# Reshaping an Antibody Interface on a Glutaredoxin Family Protein

The target is a bacterial glutaredoxin family protein, a class of small proteins best known for thiol redox chemistry. The antibody Fv studied here covers a patch near the end of the chain: a helix with acidic side chains and a few greasy ones, a neighbouring strand that carries arginine, and an acidic tail. Charge and shape both matter on such a surface. No binder described here has been made or tested; structures and outcomes alike are computed.

Target sequence: MTDKPYTKLTVYSSTWCGDCRVAKKFLEEHGVDYELIEIDKDPAAAELLEAKTGKRGIPYFVLDDERWVRAYIPKQGFDREGMAELLGVEDS

Starting design, heavy and light chains: VH: EVQLQESGPGLVKPSETLSLTCTVSGFSLEAASVSWVRQPPGKGLEWLGVMDPWDRASYNSVFKSRLTISKDNSKNQVSLKLSSVTAADTAVYYCARWYTSSGKFAYWGQGTLVTVSS VL: DIVLTQSPDSLAVSLGERATINCRASESLYSKGYNYLHWFQQKPGQPPKLLIYRASNRASGIPDRFSGSGSRTDFTLTISSLQAEDVAVYYCHQRLRPPYTFGGGTKVEIK

Backbone model:
Amino acid sequence: MTDKPYTKLTVYSSTWCGDCRVAKKFLEEHGVDYELIEIDKDPAAAELLEAKTGKRGIPYFVLDDERWVRAYIPKQGFDREGMAELLGVEDS
Amino acid sequence: EVQLQESGPGLVKPSETLSLTCTVSGFSLEAASVSWVRQPPGKGLEWLGVMDPWDRASYNSVFKSRLTISKDNSKNQVSLKLSSVTAADTAVYYCARWYTSSGKFAYWGQGTLVTVSS
Amino acid sequence: DIVLTQSPDSLAVSLGERATINCRASESLYSKGYNYLHWFQQKPGQPPKLLIYRASNRASGIPDRFSGSGSRTDFTLTISSLQAEDVAVYYCHQRLRPPYTFGGGTKVEIK
């Protein structure tokens, strides 16, 4: 992947979410810039997440304020390989 | 568990369009690439194309004029259409997922035989 | 397009002996510290199975007798002690850039 098809990443997270901590570490390790939203501290953001996705499941990645992508696999945790592919980063 | 399953008609008439569906589970197409690969009987593997997480298709140049790959994220399906088929298009068709960033995992469907015959 | 040329087209090896399969790429597969060359095994009637990724790393569950080596344009798959269950066709595959091509395959048989 030589082209990055997005310009902005927002991460919906909470301060108590283990999968979210793994997701943030992954992004930081690969130098991916992101805006962080902690839904446990931002009730309006939690409501928007639920309105867009039908649930309050986290972590969620939002690309260019338009594309809402579930960044976890239920019962398995952070979708590391899916997010690496989506974001165009080399993961080892 | 990651699974991929090909489905579609096993017999297609010459000059018509071959149409196949890959149904996936255990991952989301919003975050994964799915490739189509075929294998004519007794011959090697031919990569046909890929659908990426960004809804972009890339095609093998040999097939590009006849080939369309599309997807429906809500149904977990990736579709293949190959137009104007001939006997040379008789093959086992596979859908597969593998990770370009690491290359550590590769998942294949069981394949479906499509025969092009009158 | 990147062409992968495998040799030999077929080989017969006695049980317990070494099998060596070569793959040559028409251009370097080395980029960003890695060689984007992978090896697949395909047994009769089955889909391909990943053996080696990035030239030299065994995929999960692959026995130690399988190893990969090489860099850039010249790659080798080695089976150090051939077992009966290793009768298969082996393909190299590149994922440096689309179209992601395969080698022509090498059929391995018991002598």

Residues are numbered sequentially along each chain, not by an antibody numbering scheme.

In the starting model, heavy W54 lay among target P5, Y6, L63, R67 and L86, while heavy P53 packed on E85 and L86. Heavy E30, A31 and S33 met R67, G82 and E85 respectively. Heavy Y99 and F105 rested on E81, and light Y36 and R54 both reached E90. Each variant below was compared with the baseline, the best design up to that point.

## Heavy S33→N with light R54→T

This variant, which paired an edit in CDR-H1 with one in CDR-L2, was predicted to destabilize the complex, and the baseline stayed as it was. Heavy S33 had hydrogen-bonded to target E85, and light R54 had formed a salt bridge with target E90. Neither new side chain was placed reliably in the model, so its contacts cannot be read. Threonine carries no charge, so a lost attraction to E90 probably contributed, but the two effects cannot be separated.

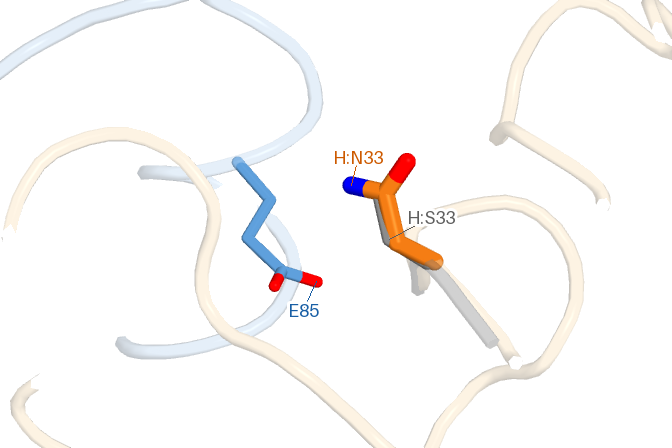
Heavy S33→N beside target E85, with the old side chain in gray, the new one in orange and the target residue in blue. Each close-up shows one of several predicted models, with close polar atoms joined by dashes; the discussion ignores those that don't recur across predictions.

## Heavy Y99→S

Replacing this CDR-H3 tyrosine with serine was predicted to stabilize the complex by a large margin, and the edit was carried forward. Tyrosine had packed its ring on target E81; serine hydrogen-bonded to that residue instead. Nearby, heavy T100 gained a hydrogen bond to and packing on E85, and heavy S101 packed on A84. A likely reason is size: a small polar residue suits this acidic site and leaves its neighbours room to approach.

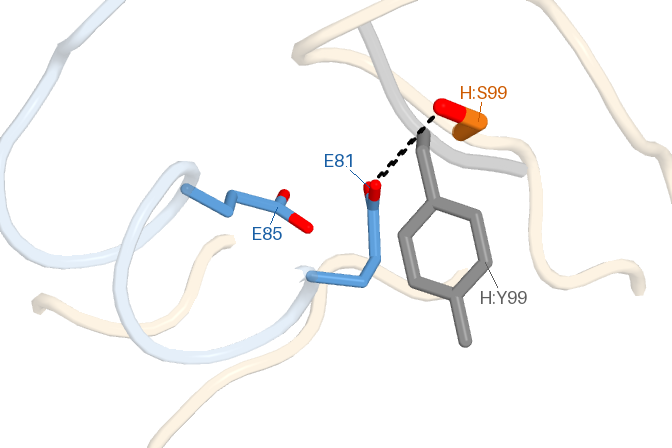
Heavy Y99→S beside target E81 and E85.

## Heavy P53→T with light Y36→S

Together, these edits in CDR-H2 and CDR-L1 were predicted to destabilize the complex severely, so neither was kept. Heavy P53 had packed on target E85 and L86, with its backbone hydrogen-bonded to R67. Light Y36 had packed on and hydrogen-bonded to E90. The model did not settle on a dependable position for either replacement. Both are smaller than the originals, so lost packing is a plausible cause, though the share owed to each edit is unknown.

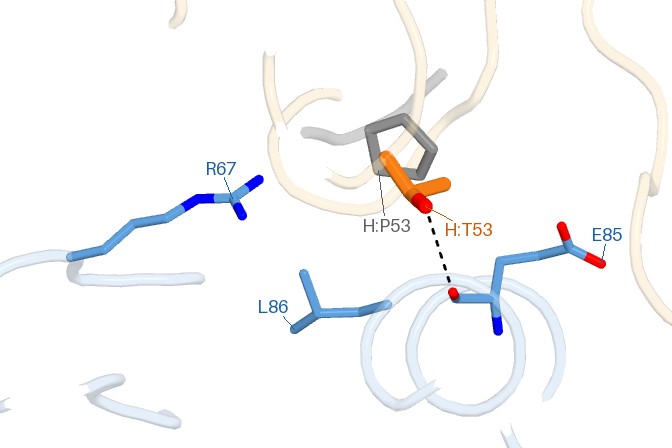
Heavy P53→T beside target R67, E85 and L86.

## Light Y36→K

Lysine at this CDR-L1 position was predicted to stabilize the complex, and it joined the baseline. The tyrosine's hydrogen bond and packing on target E90 gave way to a salt bridge with the same residue. Opposite charges offer the simplest explanation: lysine is positive, E90 is negative, and the site evidently accommodates lysine even with light R54 close by.

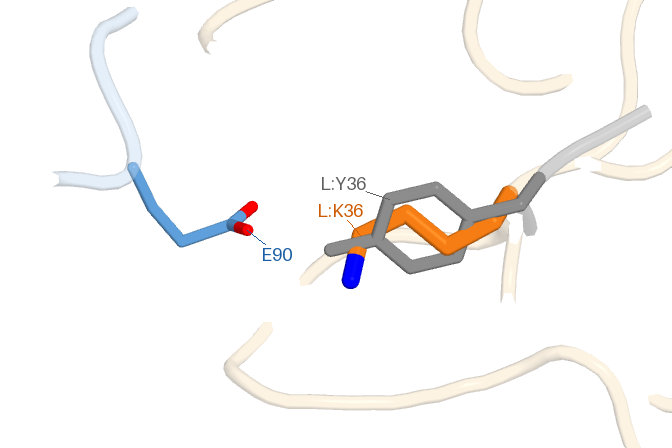
Light Y36→K beside target E90.

## Heavy R56→K with heavy F105→Y

This pair, one edit in CDR-H2 and one in CDR-H3, was predicted to destabilize the complex, and the baseline was retained. Heavy R56 had made only marginal contact with target P5, and K56 made no lasting contact. Y105 still packed on E81, as F105 had. The larger changes lay elsewhere. Heavy S101 exchanged its hydrogen bond to E81 and its backbone pairing with D91 for side-chain hydrogen bonds to the backbones of V89 and D91, and T100 stopped packing on E85. Heavy K71 also came near R67, where like charges may have added a penalty. The contacts do not show which edit was responsible.

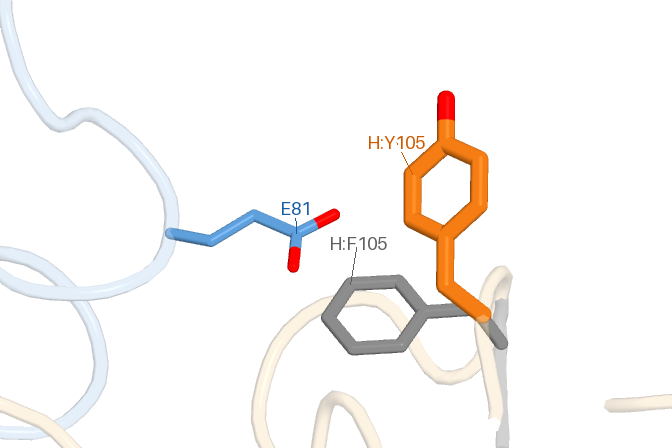
Heavy F105→Y beside target E81.

## Heavy A32→F

Phenylalanine at this CDR-H1 position was predicted to destabilize the complex, so alanine remained. A32 had only grazed target E85, whereas F32 packed on D79, E81, G82 and E85. Heavy R97 gained a salt bridge with E81, and the backbone of T100 hydrogen-bonded to E85. Against this, the S33 backbone lost its hydrogen bond to E85, P53 no longer packed there, and S99 lost its hydrogen bond to E81. The new bulk may have disturbed its neighbours by more than its own packing repaid.

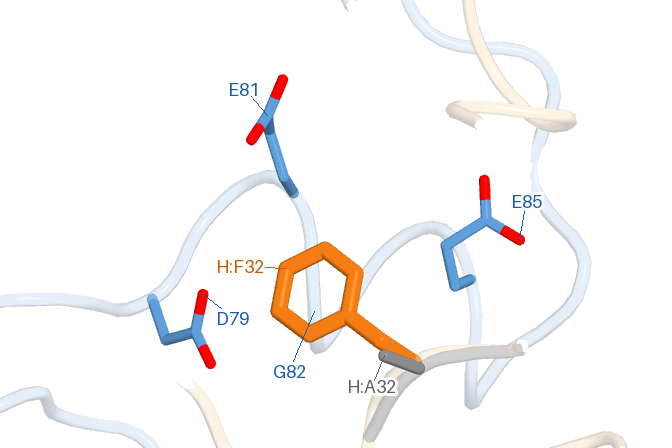
Heavy A32→F beside target D79, E81, G82 and E85.

## Heavy A31→P

Proline in place of this CDR-H1 alanine was predicted to stabilize the complex, and it was carried forward. A31 had packed on target G82; P31 covered both G82 and M83. Next to it, heavy E30 gave up a backbone hydrogen bond to R67 but formed a salt bridge with that residue and packed on V69. Heavy S28 gained a hydrogen bond to R70, while W54 lost its packing on R67. The larger nonpolar surface of proline probably helped at M83.

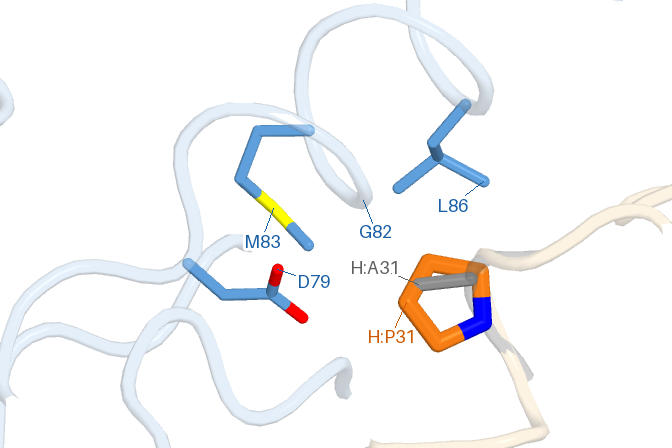
Heavy A31→P beside target D79, G82, M83 and L86.

## Heavy P31→L

Leucine at the same position was predicted to leave stability essentially unchanged, and proline stayed in the baseline. L31 kept the packing on target G82 and M83 and added L86. The E30 backbone regained its hydrogen bond to R67, R56 packed on P5, and the S101 backbone hydrogen-bonded to E85. In exchange, E30 lost its salt bridge with R67 and its packing on V69, and S28 lost its hydrogen bond to R70. Gains and losses appear to have roughly cancelled.

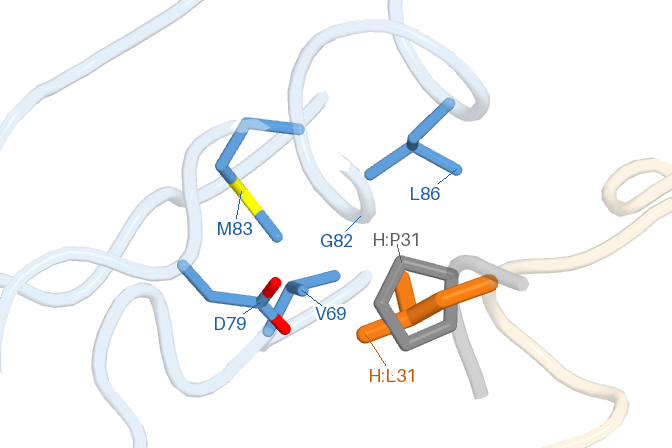
Heavy P31→L beside target V69, D79, G82, M83 and L86.

## Heavy F27→Y with heavy P31→G

The two CDR-H1 edits together were predicted to destabilize the complex severely, and the baseline was unchanged. Heavy F27 had stood at the fringe of the interface near target I73, while P31 had packed on G82 and M83. Neither replacement took up a trustworthy position in the model. Glycine has no side chain to cover M83, which may account for part of the loss, but the tyrosine's share cannot be excluded.

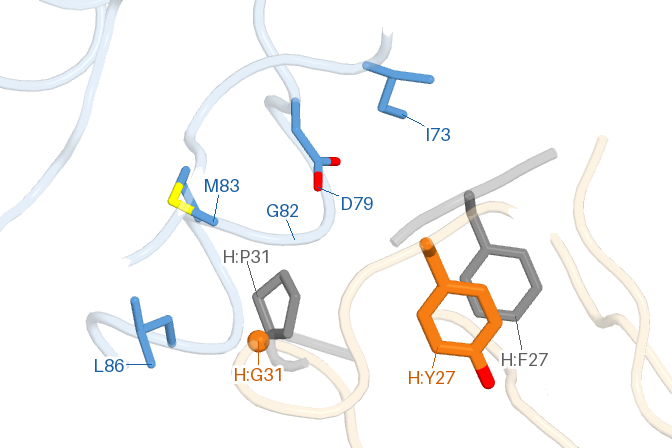
Heavy F27→Y and P31→G beside target I73, D79, G82, M83 and L86.

## Heavy K104→L

Exchanging this CDR-H3 lysine for leucine was predicted to destabilize the complex, so lysine was kept. The K104 side chain had hydrogen-bonded to the backbone of target S92; L104 made no lasting contact. Heavy T100 also lost its side-chain hydrogen bond to E85, and S102 its packing on D91. Leucine's side chain cannot hydrogen-bond, which probably explains the direct loss.

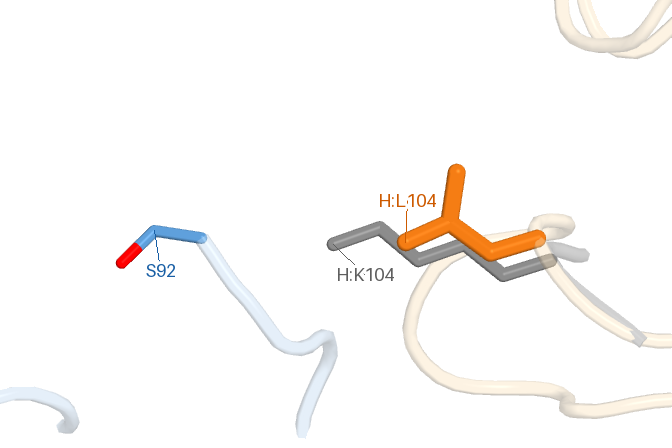
Heavy K104→L beside target S92.

## Heavy T100→N with heavy S102→A

These two CDR-H3 edits were predicted to make little difference to stability, and neither was adopted. The side chain of T100 had hydrogen-bonded to target E85, as had its backbone; with N100, only the backbone bond remained. S102 had packed on D91, and A102 made no more than slight contact there. The losses seem modest, but two opposing effects could also be hidden in the combined result.

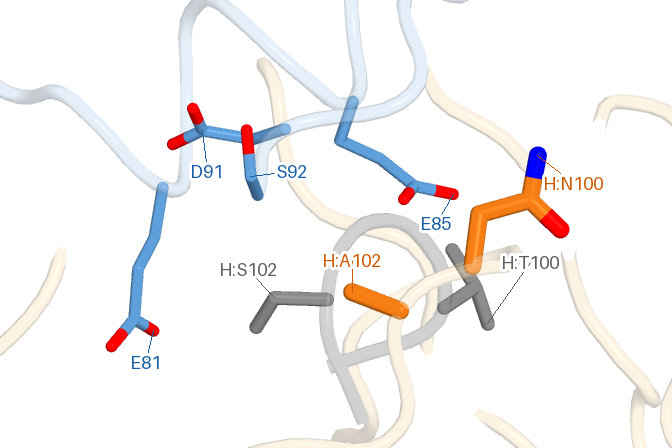
Heavy T100→N and S102→A beside target E81, E85, D91 and S92.

## Heavy A32→F with heavy W98→I

This combination of CDR-H1 and CDR-H3 edits was predicted to stabilize the complex, and both changes entered the baseline. F32 packed on target E81, G82 and E85, where A32 had scarcely touched E85. W98 had also met E85 only slightly, and I98 made no steady contact with the target. Heavy S99 and S101 gained hydrogen bonds to E85, while S33 lost one, P53 lost packing there, and S28 lost its bond to R70.

F32 had fared poorly when introduced alone. The smaller I98 may have made room for it, but P31 had also entered the baseline since then, so the comparison is not clean.

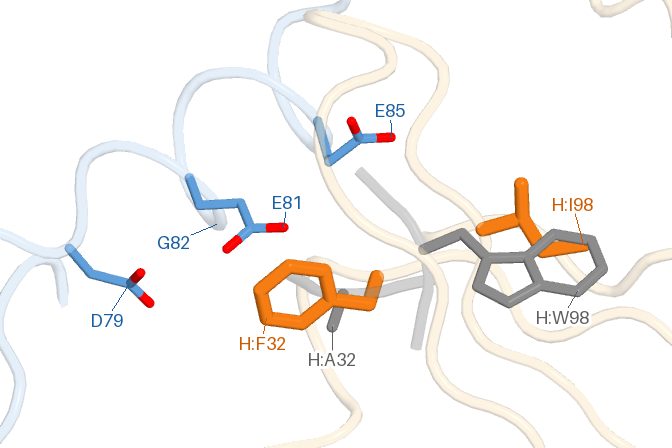
Heavy A32→F and W98→I beside target D79, E81, G82 and E85.

## Heavy P31→V with heavy F32→M

Changing both neighbours in CDR-H1 was predicted to destabilize the complex, and P31 and F32 were retained. V31 still packed on target G82 and M83, but M32 kept only E81 and E85, losing G82. Heavy E30 exchanged its salt bridge with R67 and packing on V69 for a backbone hydrogen bond to R67. W54 regained packing on R67, and S99 lost its hydrogen bond to E85. Loss of the broad aromatic ring may have mattered, though the edits were not tried separately.

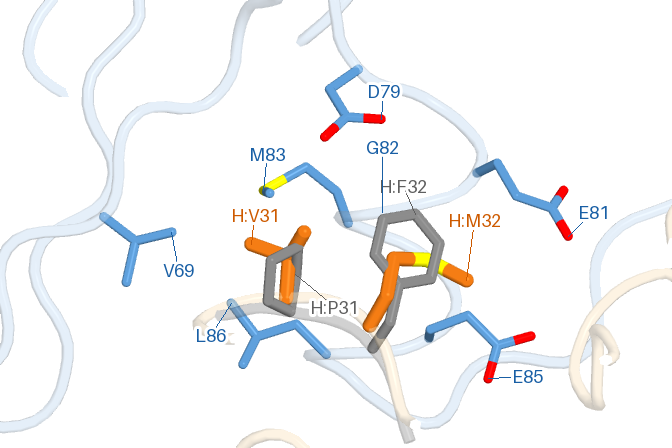
Heavy P31→V and F32→M beside target V69, D79, E81, G82, M83, E85 and L86.

## Heavy S99→N

Asparagine at this CDR-H3 position was predicted to destabilize the complex severely, and serine stayed. S99 had hydrogen-bonded to target E85; N99 made only glancing contact with E81 and E85. T100 gained a side-chain hydrogen bond to E85, but S101 lost its side-chain hydrogen bond to that residue and its packing on A84 and E85. Since asparagine is also polar, its greater size is the likelier problem.

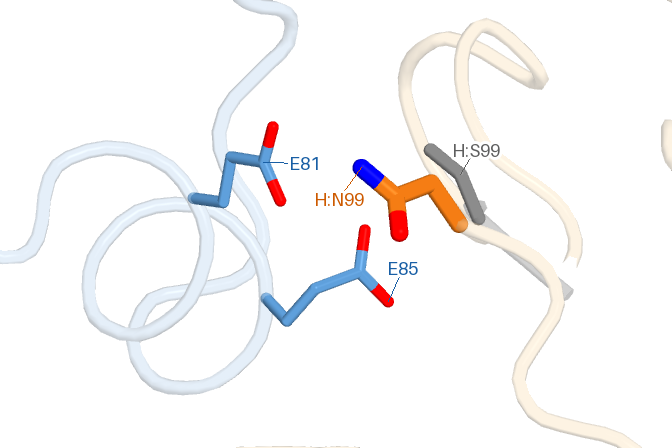
Heavy S99→N beside target E81 and E85.

## Heavy P31→Q

Glutamine here was predicted to destabilize the complex severely, leaving the baseline intact. P31 had packed on target G82 and M83; Q31 packed on V69 and M83. Heavy E30 lost its salt bridge with R67 and its packing on V69, and S102 lost its packing on D91, while W54 gained packing on R67. A polar side chain is probably a poor match for the nonpolar surface at M83.

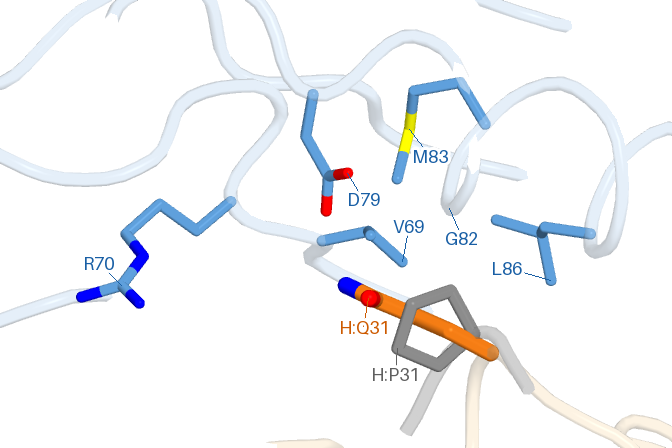
Heavy P31→Q beside target V69, R70, D79, G82, M83 and L86.

## The final design

The best design combined heavy A31→P, A32→F, W98→I and Y99→S with light Y36→K. It was predicted to be far more stable in complex than the starting design.

Final design, heavy and light chains: VH: EVQLQESGPGLVKPSETLSLTCTVSGFSLEPFSVSWVRQPPGKGLEWLGVMDPWDRASYNSVFKSRLTISKDNSKNQVSLKLSSVTAADTAVYYCARISTSSGKFAYWGQGTLVTVSS VL: DIVLTQSPDSLAVSLGERATINCRASESLYSKGYNKLHWFQQKPGQPPKLLIYRASNRASGIPDRFSGSGSRTDFTLTISSLQAEDVAVYYCHQRLRPPYTFGGGTKVEIK

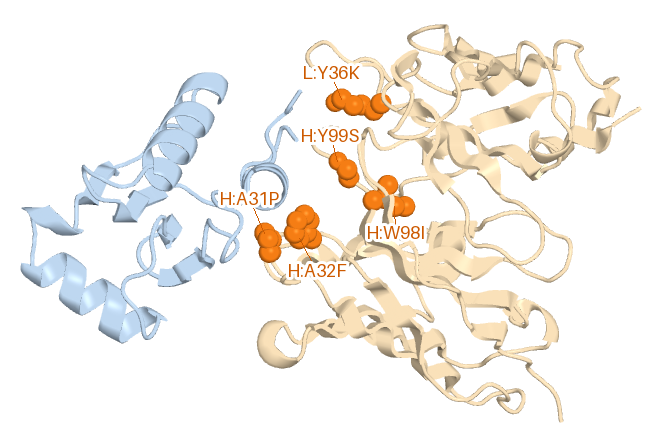
The whole final complex, with the target in pale blue, the binder in pale orange and the side chains that differ from the start as orange spheres.

## What this target wants from a binder

The predictions favor a compact nonpolar side chain at heavy 31, over G82 and M83. Proline improved on alanine and leucine matched proline, while glutamine was strongly disfavored. Glycine and valine also fared badly, but only alongside other edits. At heavy 32, an aromatic ring is favored in company with I98 and P31; alone, on an earlier baseline, it was not.

Facing E81 and E85, heavy 99 favors a small hydroxyl side chain: serine outdid both the bulky tyrosine and the larger amide of asparagine. Heavy 104 favors lysine, which can reach the backbone of S92, over leucine. Heavy 100 and 102 appear more tolerant, at least when changed together.

Near E90, the predictions favor positive charge. Lysine at light 36 improved on tyrosine, and keeping arginine at light 54 looks prudent, although its replacement was tried only with a second edit. The same caution applies to keeping heavy P53. Heavy W54, which packs on P5, Y6, L63 and L86, and E30, which pairs with R67, are prominent in the final model but were never varied.

What the predictions advise against is bulk at heavy 99, a polar side chain at heavy 31, and judging an edit by its own contacts alone, since its neighbours often shifted too.